The target is the DNA polymerase beta subunit, possibly a single domain of it.

Target sequence: MTKLSISNSDKKILEQILSKYPYRFYAYGSRTKGTARKYSDLDLCYQEEIPSYVLIEIKKDLEESNLPFIVELVNWKYMRPTFQKMIKKDLLPLS

Starting nanobody, numbered sequentially along the chain: EVQLVESGGGLVQAGDSLRLSCTASGRISRIISGAWFRQAPGKEREFVSVIILDRGRTDYADSVRGRFSISADSAKNTVYLQMNSLKPEDTAVYYCAVNVETRDRDGEPIVPELHWGQGTQVTVSS

Predicted starting complex, target first:
Amino acid sequence: MTKLSISNSDKKILEQILSKYPYRFYAYGSRTKGTARKYSDLDLCYQEEIPSYVLIEIKKDLEESNLPFIVELVNWKYMRPTFQKMIKKDLLPLS
Amino acid sequence: EVQLVESGGGLVQAGDSLRLSCTASGRISRIISGAWFRQAPGKEREFVSVIILDRGRTDYADSVRGRFSISADSAKNTVYLQMNSLKPEDTAVYYCAVNVETRDRDGEPIVPELHWGQGTQVTVSS
Repeated sequence: MTKLSISNSDKKILEQILSKYPYRFYAYGSRTKGTARKYSDLDLCYQEEIPSYVLIEIKKDLEESNLPFIVELVNWKYMRPTFQKMIKKDLLPLS
Repeated sequence: EVQLVESGGGLVQAGDSLRLSCTASGRISRIISGAWFRQAPGKEREFVSVIILDRGRTDYADSVRGRFSISADSAKNTVYLQMNSLKPEDTAVYYCAVNVETRDRDGEPIVPELHWGQGTQVTVSS
């Protein structure tokens, strides 16, 4: 079972920010594999198109938060297909 | 617990209008945000419109800008999509997605959750 490697307080901050927006986000990378370091980025992707102004607002909310790491947001459709295949089974839906 | 019901779809002629509704039921405190997506046969699901209530933000896909309008009625826990000047290329199953805030028995807010409707068919004939 894949679990997100962040503190409960950080998870609450993340959920409060993301739940303002009508989009599903998925975690991948080190924080889903048990290999994350203290300051590792949190890698998120989304599959539905997000208009650029809304995406800027999401990024600003994340940047201005008390999260102790950077949150990277990537559109799934622009990932390389070989990378998509590698991580697809391990995508962790948030919220 | 929370369920979304889309309605208002149907078969219409090019140039007609339709109004889609997406109503949330359950222990709803308020709607935080909503969006409409659509999926035509053989195509991937695409964004149509979004409303972010606390930011006063609405936005639209370029293909529908100026023809479609998103709104919400907080008293009815409903998000709407007004679709004017419909074209055959608007034919699709339309899905709503809504973030809703609920409250527990003690009145404490529960973190909003994203819910999806099952979809409503819109068919525009020429």

All structures and binding effects here are computed, not measured, and may be mistaken.

Problem: Indicate whether R55S in CDR2, with E101R and V111P in CDR3, raises, lowers or preserves predicted binding.

Solution: It lowers it sharply. In the parent sequence, Arg55 forms salt bridges with target Glu57 and Asp61 while lying near target Lys20, Val111 rests on target Glu15, and Glu101 has no steady partner. The variant has no reliable placement, and no single substitution can be blamed.

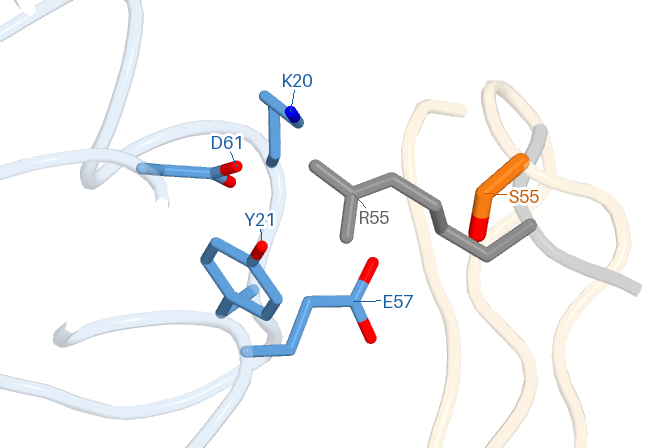
R55S near target Lys20, Tyr21, Glu57 and Asp61, with the old side chain gray, the new one orange and target residues blue. Dashes in these pictures mark polar contacts in a single prediction; a bond that most other predictions lack is treated as absent in the text.

Problem: Would P112A in CDR3 hurt how this binder is expected to stick?

Solution: No, likely no real effect. Pro112 lies against target Ser19, which alanine only grazes, so the ring seems dispensable. The parent sequence stays.

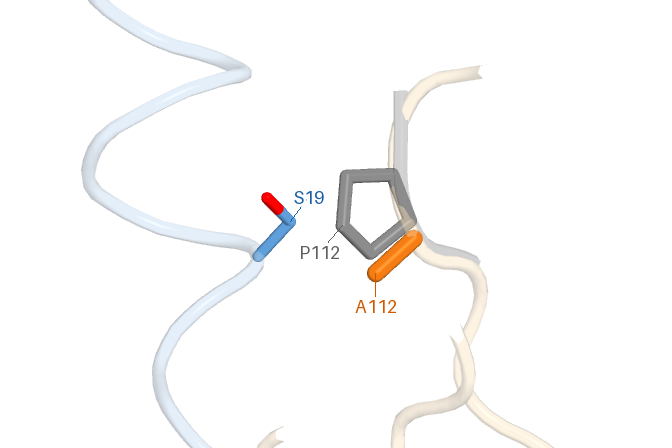
P112A beside target Ser19.

Problem: If we make N99K and P112A in CDR3, do we lose predicted affinity?

Solution: No, we gain it. Asn99 hydrogen-bonds to the backbone of target Tyr21. The longer lysine also reaches the backbone of target Leu18 and Tyr23, plausibly offering its amine to carbonyl oxygens. Since P112A alone is neutral, N99K probably supplies the gain. Both enter the parent sequence.

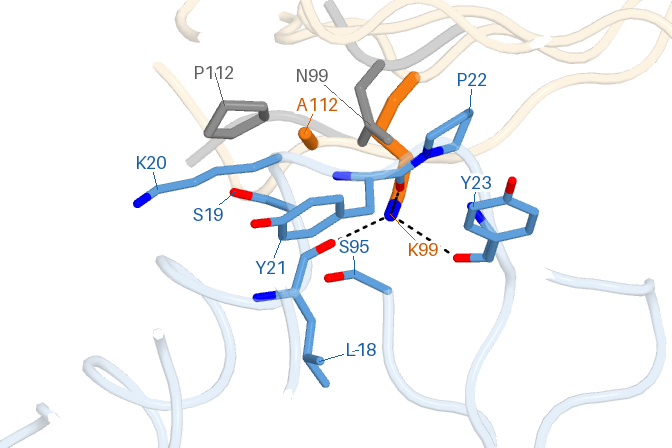
N99K and P112A with target Leu18 through Tyr23 and Ser95.

Problem: Would I52F in CDR2 with V111F in CDR3 be a step backward?

Solution: Yes, predicted binding worsens greatly. Ile52 sits against target Tyr21 and Pro22, while Val111 skims target Glu15 and Ser95. The added rings may crowd the interface, but no dependable complex emerges to show how.

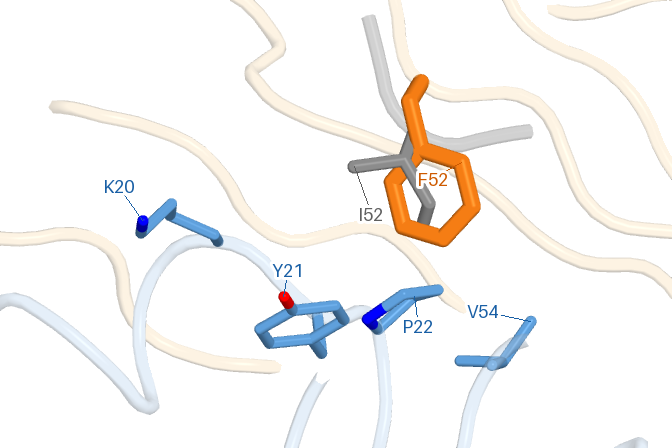
I52F near target Tyr21, Pro22 and Val54.

Problem: Can a variant with G34S in CDR1 and I52F in CDR2 out-bind the parent sequence?

Solution: No, it is predicted to fall short. Ser34, like glycine, only brushes target Pro22. Phe52 keeps isoleucine's partners and adds target Val54, but binder Arg55 loses target Asp61 and binder Asp59 leaves target Pro51. Extra bulk from either substitution may displace neighbors.

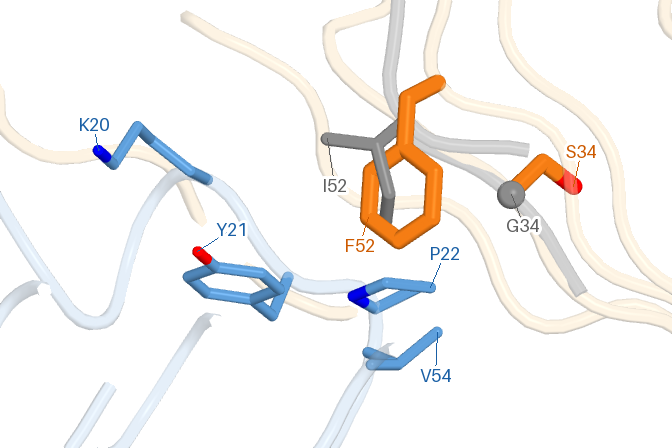
I52F and G34S near target Tyr21, Pro22 and Val54.

Problem: Does combining I32R, R57Y and K99R, one in each CDR, weaken modelled binding?

Solution: Yes, severely, and the binder docks differently. Ile32's packing on target Lys20 becomes a meeting of positive charges. Tyr57 lies on target Lys60, giving up arginine's salt bridge to target Glu57. Arg99 now pairs with that glutamate, away from target Leu18 and Tyr23. Repulsion and the lost bridge are plausible causes, though neither is isolated.

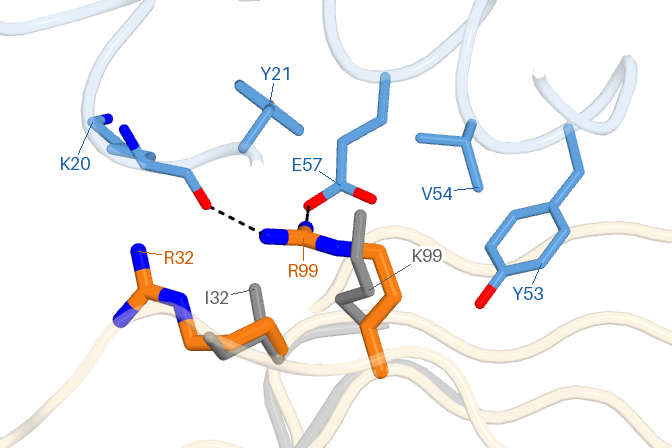
K99R and I32R near target Lys20, Tyr21 and Glu57, with the old binder laid onto the new pose.

Problem: Indicate whether R55S, K99F and V111P together raise, lower or preserve predicted binding.

Solution: They lower it steeply, leaving no credible docking. Phenylalanine cannot replace Lys99's hydrogen bonds to the target backbone. However, the other substitutions also appear in the first round, so the ring need not be responsible.

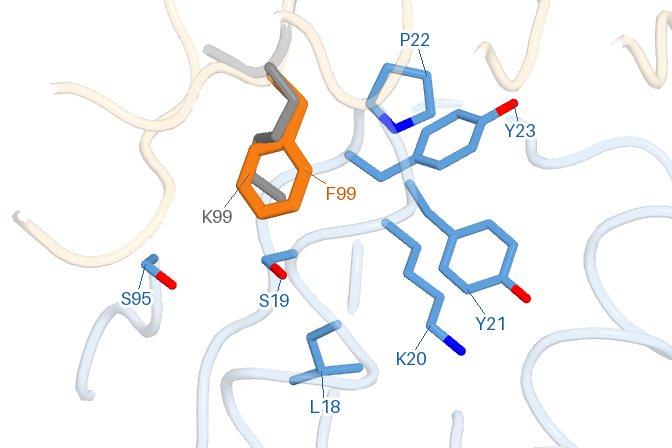
K99F near target Leu18 through Tyr23, with the variant laid onto the earlier pose.

Problem: Would L114W in CDR3 hurt how this binder sticks?

Solution: Yes, it is predicted to hurt badly. Leu114 nestles against target Pro22, Tyr23 and Arg24. With tryptophan the binder finds no clear position, suggesting that the indole does not fit there.

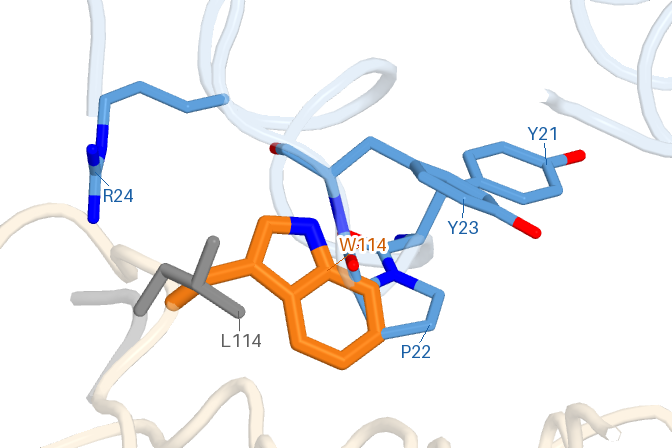
L114W near target Pro22, Tyr23 and Arg24, with the variant laid onto the earlier pose.

Problem: If we make A112M and L114D in CDR3, do we lose affinity?

Solution: Yes, predicted affinity plunges, and the placement is uncertain. Methionine adds bulk where alanine grazes target Ser19 and Ser95. Aspartate might seem suited to target Arg24, but it sacrifices leucine's nonpolar packing. Either could contribute.

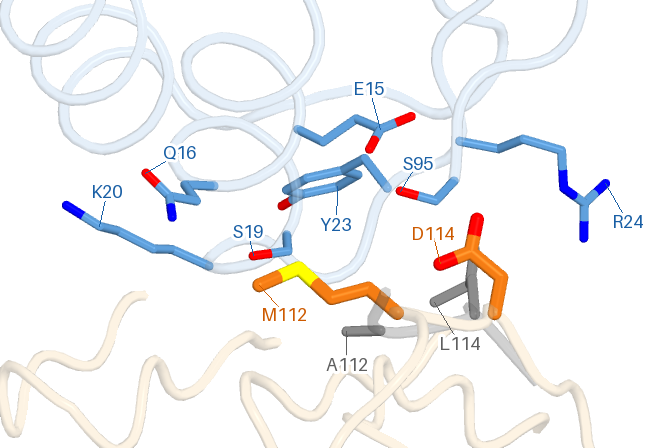
L114D and A112M near target Ser19, Tyr23, Arg24 and Ser95, with the variant laid onto the earlier pose.

Problem: Would L114N be a step backward for this binder?

Solution: Yes, modelled binding is far worse, with no trustworthy complex. Asparagine is near leucine in size but polar, so the patch at target Pro22 and Tyr23 probably needs a hydrophobic partner.

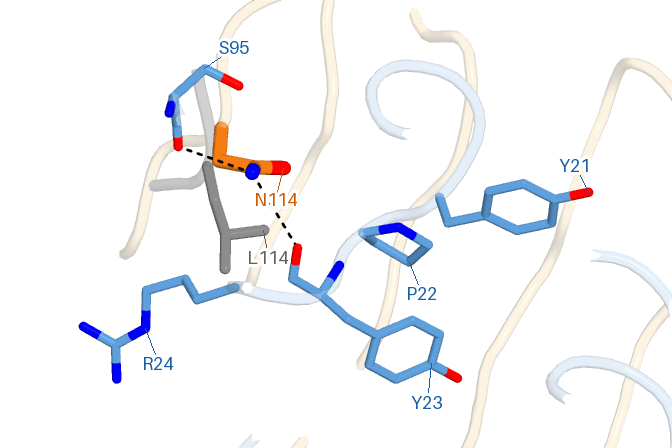
L114N near target Pro22, Tyr23 and Arg24.

Problem: Can the S33D variant, altered in CDR1, out-bind the parent sequence?

Solution: No, it falls short in the prediction. Ser33 hydrogen-bonds to the backbone of target Lys20 and touches Tyr21 and Pro22. The binder shifts, placing Asp33 against target Pro51 and Tyr53, with a hydrogen bond to the latter. A carboxylate probably cannot replace serine's hydroxyl as a donor to the backbone.

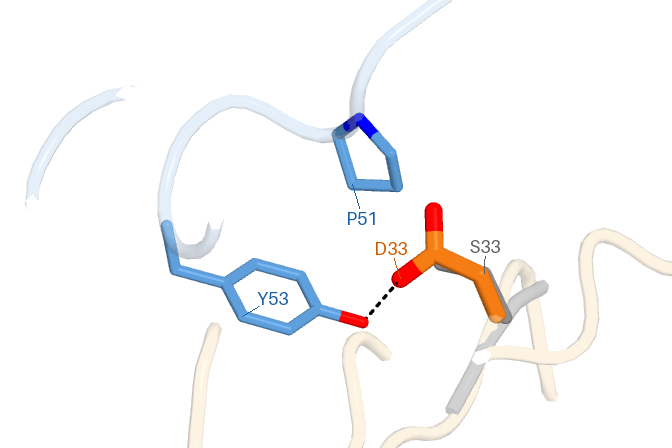
S33D with target Pro51 and Tyr53, with the old binder laid onto the new pose.

Problem: Does S33A with R57I in CDR2 weaken predicted binding?

Solution: Yes, it does. Ala33 still touches target Tyr21 and Pro22 but loses the backbone hydrogen bond. Ile57 leans on target Tyr53 and Glu57 without arginine's salt bridge. Packing apparently cannot make up for these polar losses, whose separate costs are unknown.

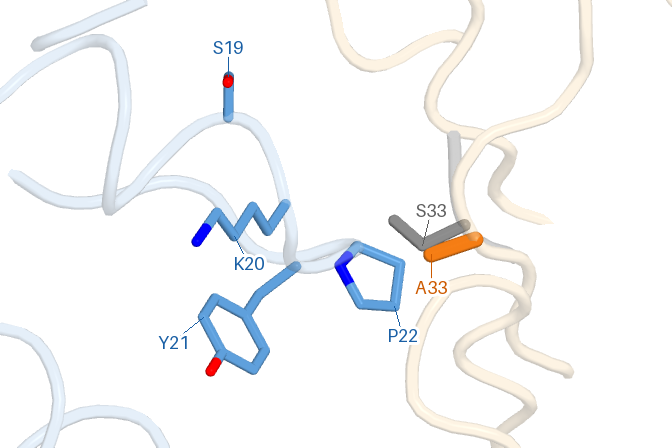
S33A beside target Ser19 through Pro22.

Problem: Indicate whether R57N with K99Y raises, lowers or preserves predicted binding.

Solution: It lowers it drastically, and no convincing arrangement remains. Asparagine lacks the charge to pair with target Glu57, and a rigid tyrosine seems unlikely to reproduce lysine's bonds to the target backbone. The effects cannot be separated.

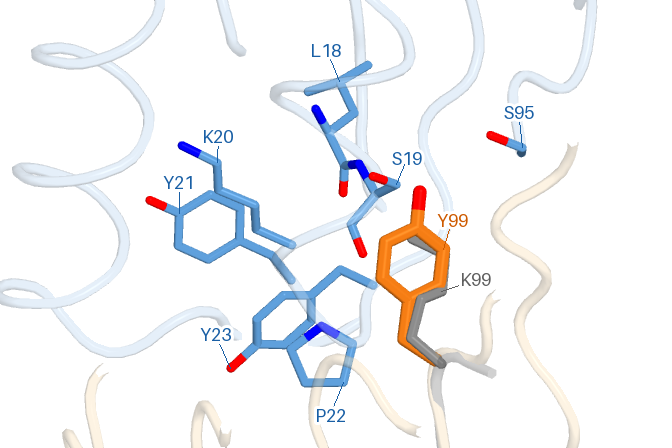
K99Y near target Leu18 through Tyr23, with the variant laid onto the earlier pose.

Problem: Would D59L in CDR2 hurt how this binder sticks?

Solution: Yes, it is expected to hurt a great deal. Asp59 rests on target Pro51, whereas leucine meets target Val54 and Glu57, and binder Phe47 loses target Glu49. A nonpolar residue may unsettle this edge, though the contacts hardly explain so large a drop.

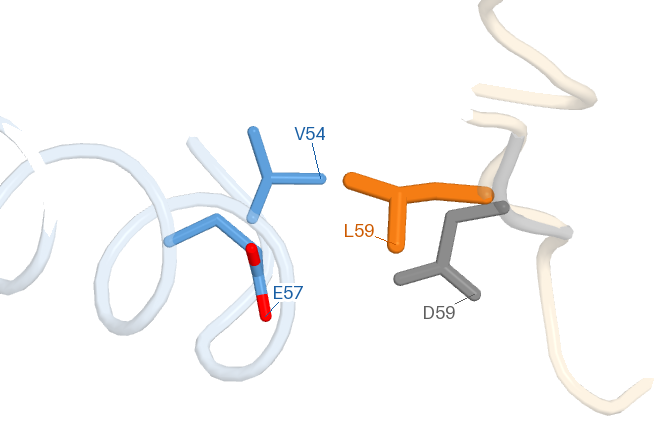
D59L with target Val54 and Glu57, with the old binder laid onto the new pose.

Problem: If we make L114M, do we lose affinity?

Solution: Yes, computed affinity falls a long way. Methionine keeps leucine's contacts with target Pro22, Tyr23 and Arg24, but binder Arg45 now approaches the like-charged Arg24. The contacts explain this only partly; leucine's branched shape may matter as well as its hydrophobicity.

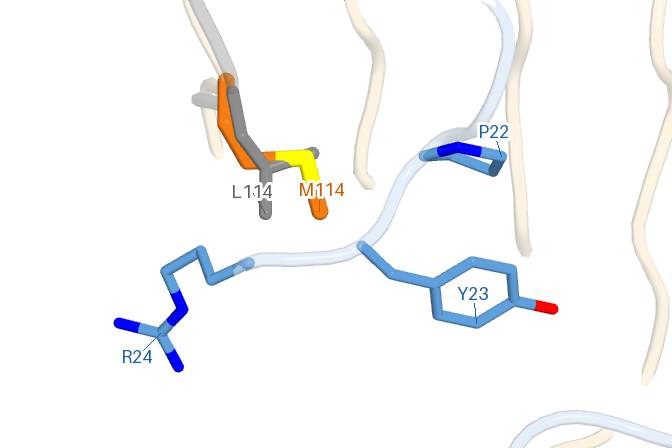
L114M against target Pro22, Tyr23 and Arg24.

Problem: Would K99R alone be a step backward?

Solution: No, it is a predicted step forward. Arginine keeps the hydrogen bonds to the backbone of target Tyr21 and Tyr23, trades Leu18 for Ser95, and lies against Tyr21. Its broad guanidinium may span these backbone groups better than an amine does. K99R joins the parent sequence, and the sixth round's loss now seems due to its companions.

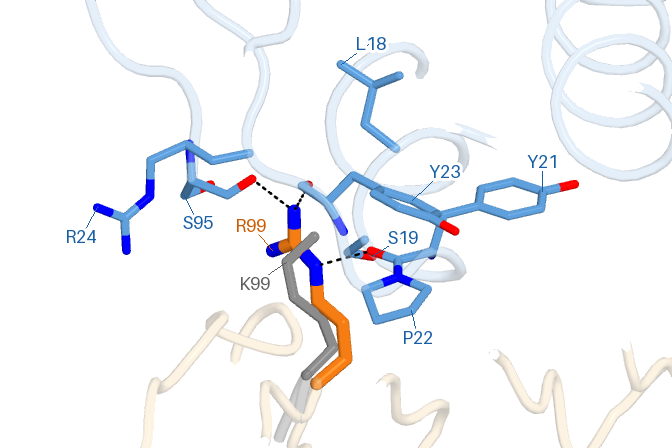
K99R with target Leu18, Tyr21, Tyr23 and Ser95.

Problem: Can a variant with S33W and R99H out-bind the parent sequence?

Solution: No, it is predicted to fall far short, with no settled binding mode. Tryptophan replaces the small hydroxyl at target Lys20's backbone, and histidine lacks arginine's reach toward target Tyr23 and Ser95. Either could disrupt the fit.

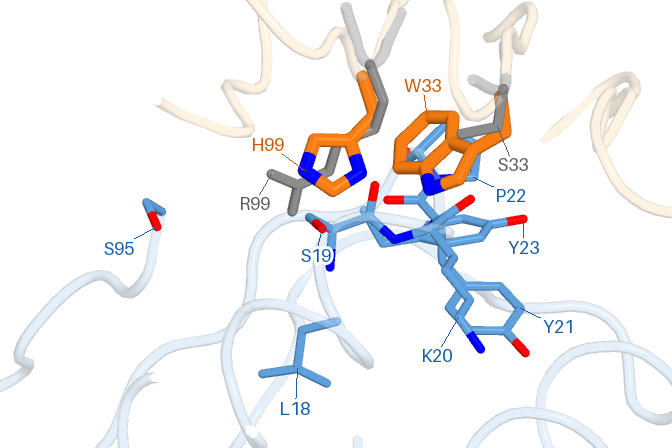
R99H and S33W near target Leu18 through Tyr23 and Ser95, with the variant laid onto the earlier pose.

Problem: Does I32N in CDR1, with V50I and R55S in CDR2, weaken predicted binding?

Solution: No, it strengthens it. Asn32 exchanges packing on target Lys20 for a hydrogen bond to the backbone of Ser19. Ile50 keeps target Pro22 and Tyr23 and reaches Val54 in place of Pro51. Ser55 gives up the salt bridges and a bond to target Tyr21, but hydrogen-bonds to Glu57 and removes a positive charge near Lys20, which binder Asp54 now touches. Each may help, but none is isolated. All are kept.

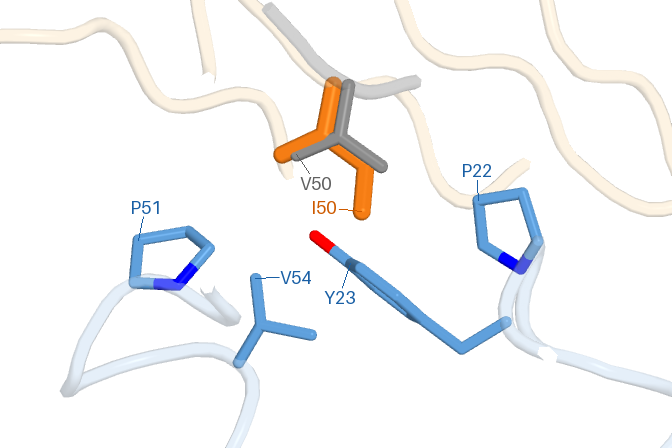
V50I with target Pro22, Tyr23, Pro51 and Val54.

The best design carries I32N, V50I, R55S, N99R and P112A. It is predicted to bind far better than the start, with a confidently modelled interface.

Final sequence: EVQLVESGGGLVQAGDSLRLSCTASGRISRINSGAWFRQAPGKEREFVSIIILDSGRTDYADSVRGRFSISADSAKNTVYLQMNSLKPEDTAVYYCAVRVETRDRDGEPIVAELHWGQGTQVTVSS

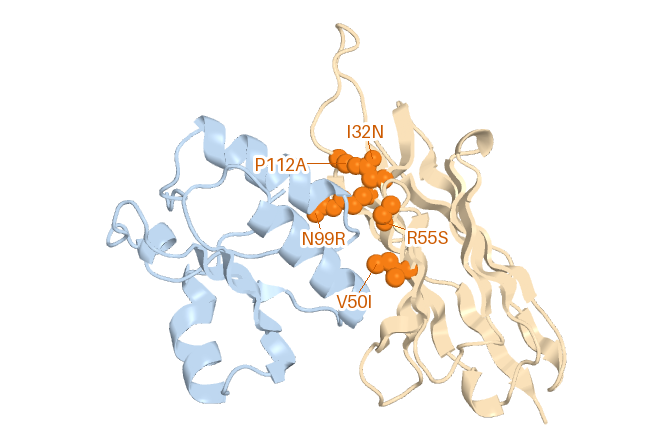
The final complex, with the target pale blue, the binder pale orange and side chains that differ from the start as orange spheres.

The predictions favor a binder that grips the target from Ser19 to Arg24, hydrogen-bonding to its backbone and packing around Pro22 and Tyr23. Binder position 99 does best with a long, positive donor, especially arginine, and position 33 with a small serine. Leucine at 114 beats every replacement tried, and the best design uses aliphatic isoleucines at 50 and 52.

Around that core, the predictions favor keeping binder Arg57 for target Glu57 and binder Asp59 beside target Pro51. Neutral polar residues suit binder positions 32 and 55, at least alongside Ile50, while 112 tolerates alanine. Framework residues Phe37, Glu44, Arg45, Phe47 and Trp116 also contact the target but are untested. The predictions discourage new aromatic bulk around the central loop, aspartate at 33, leucine at 59 and, more tentatively, added positive charge near target Lys20.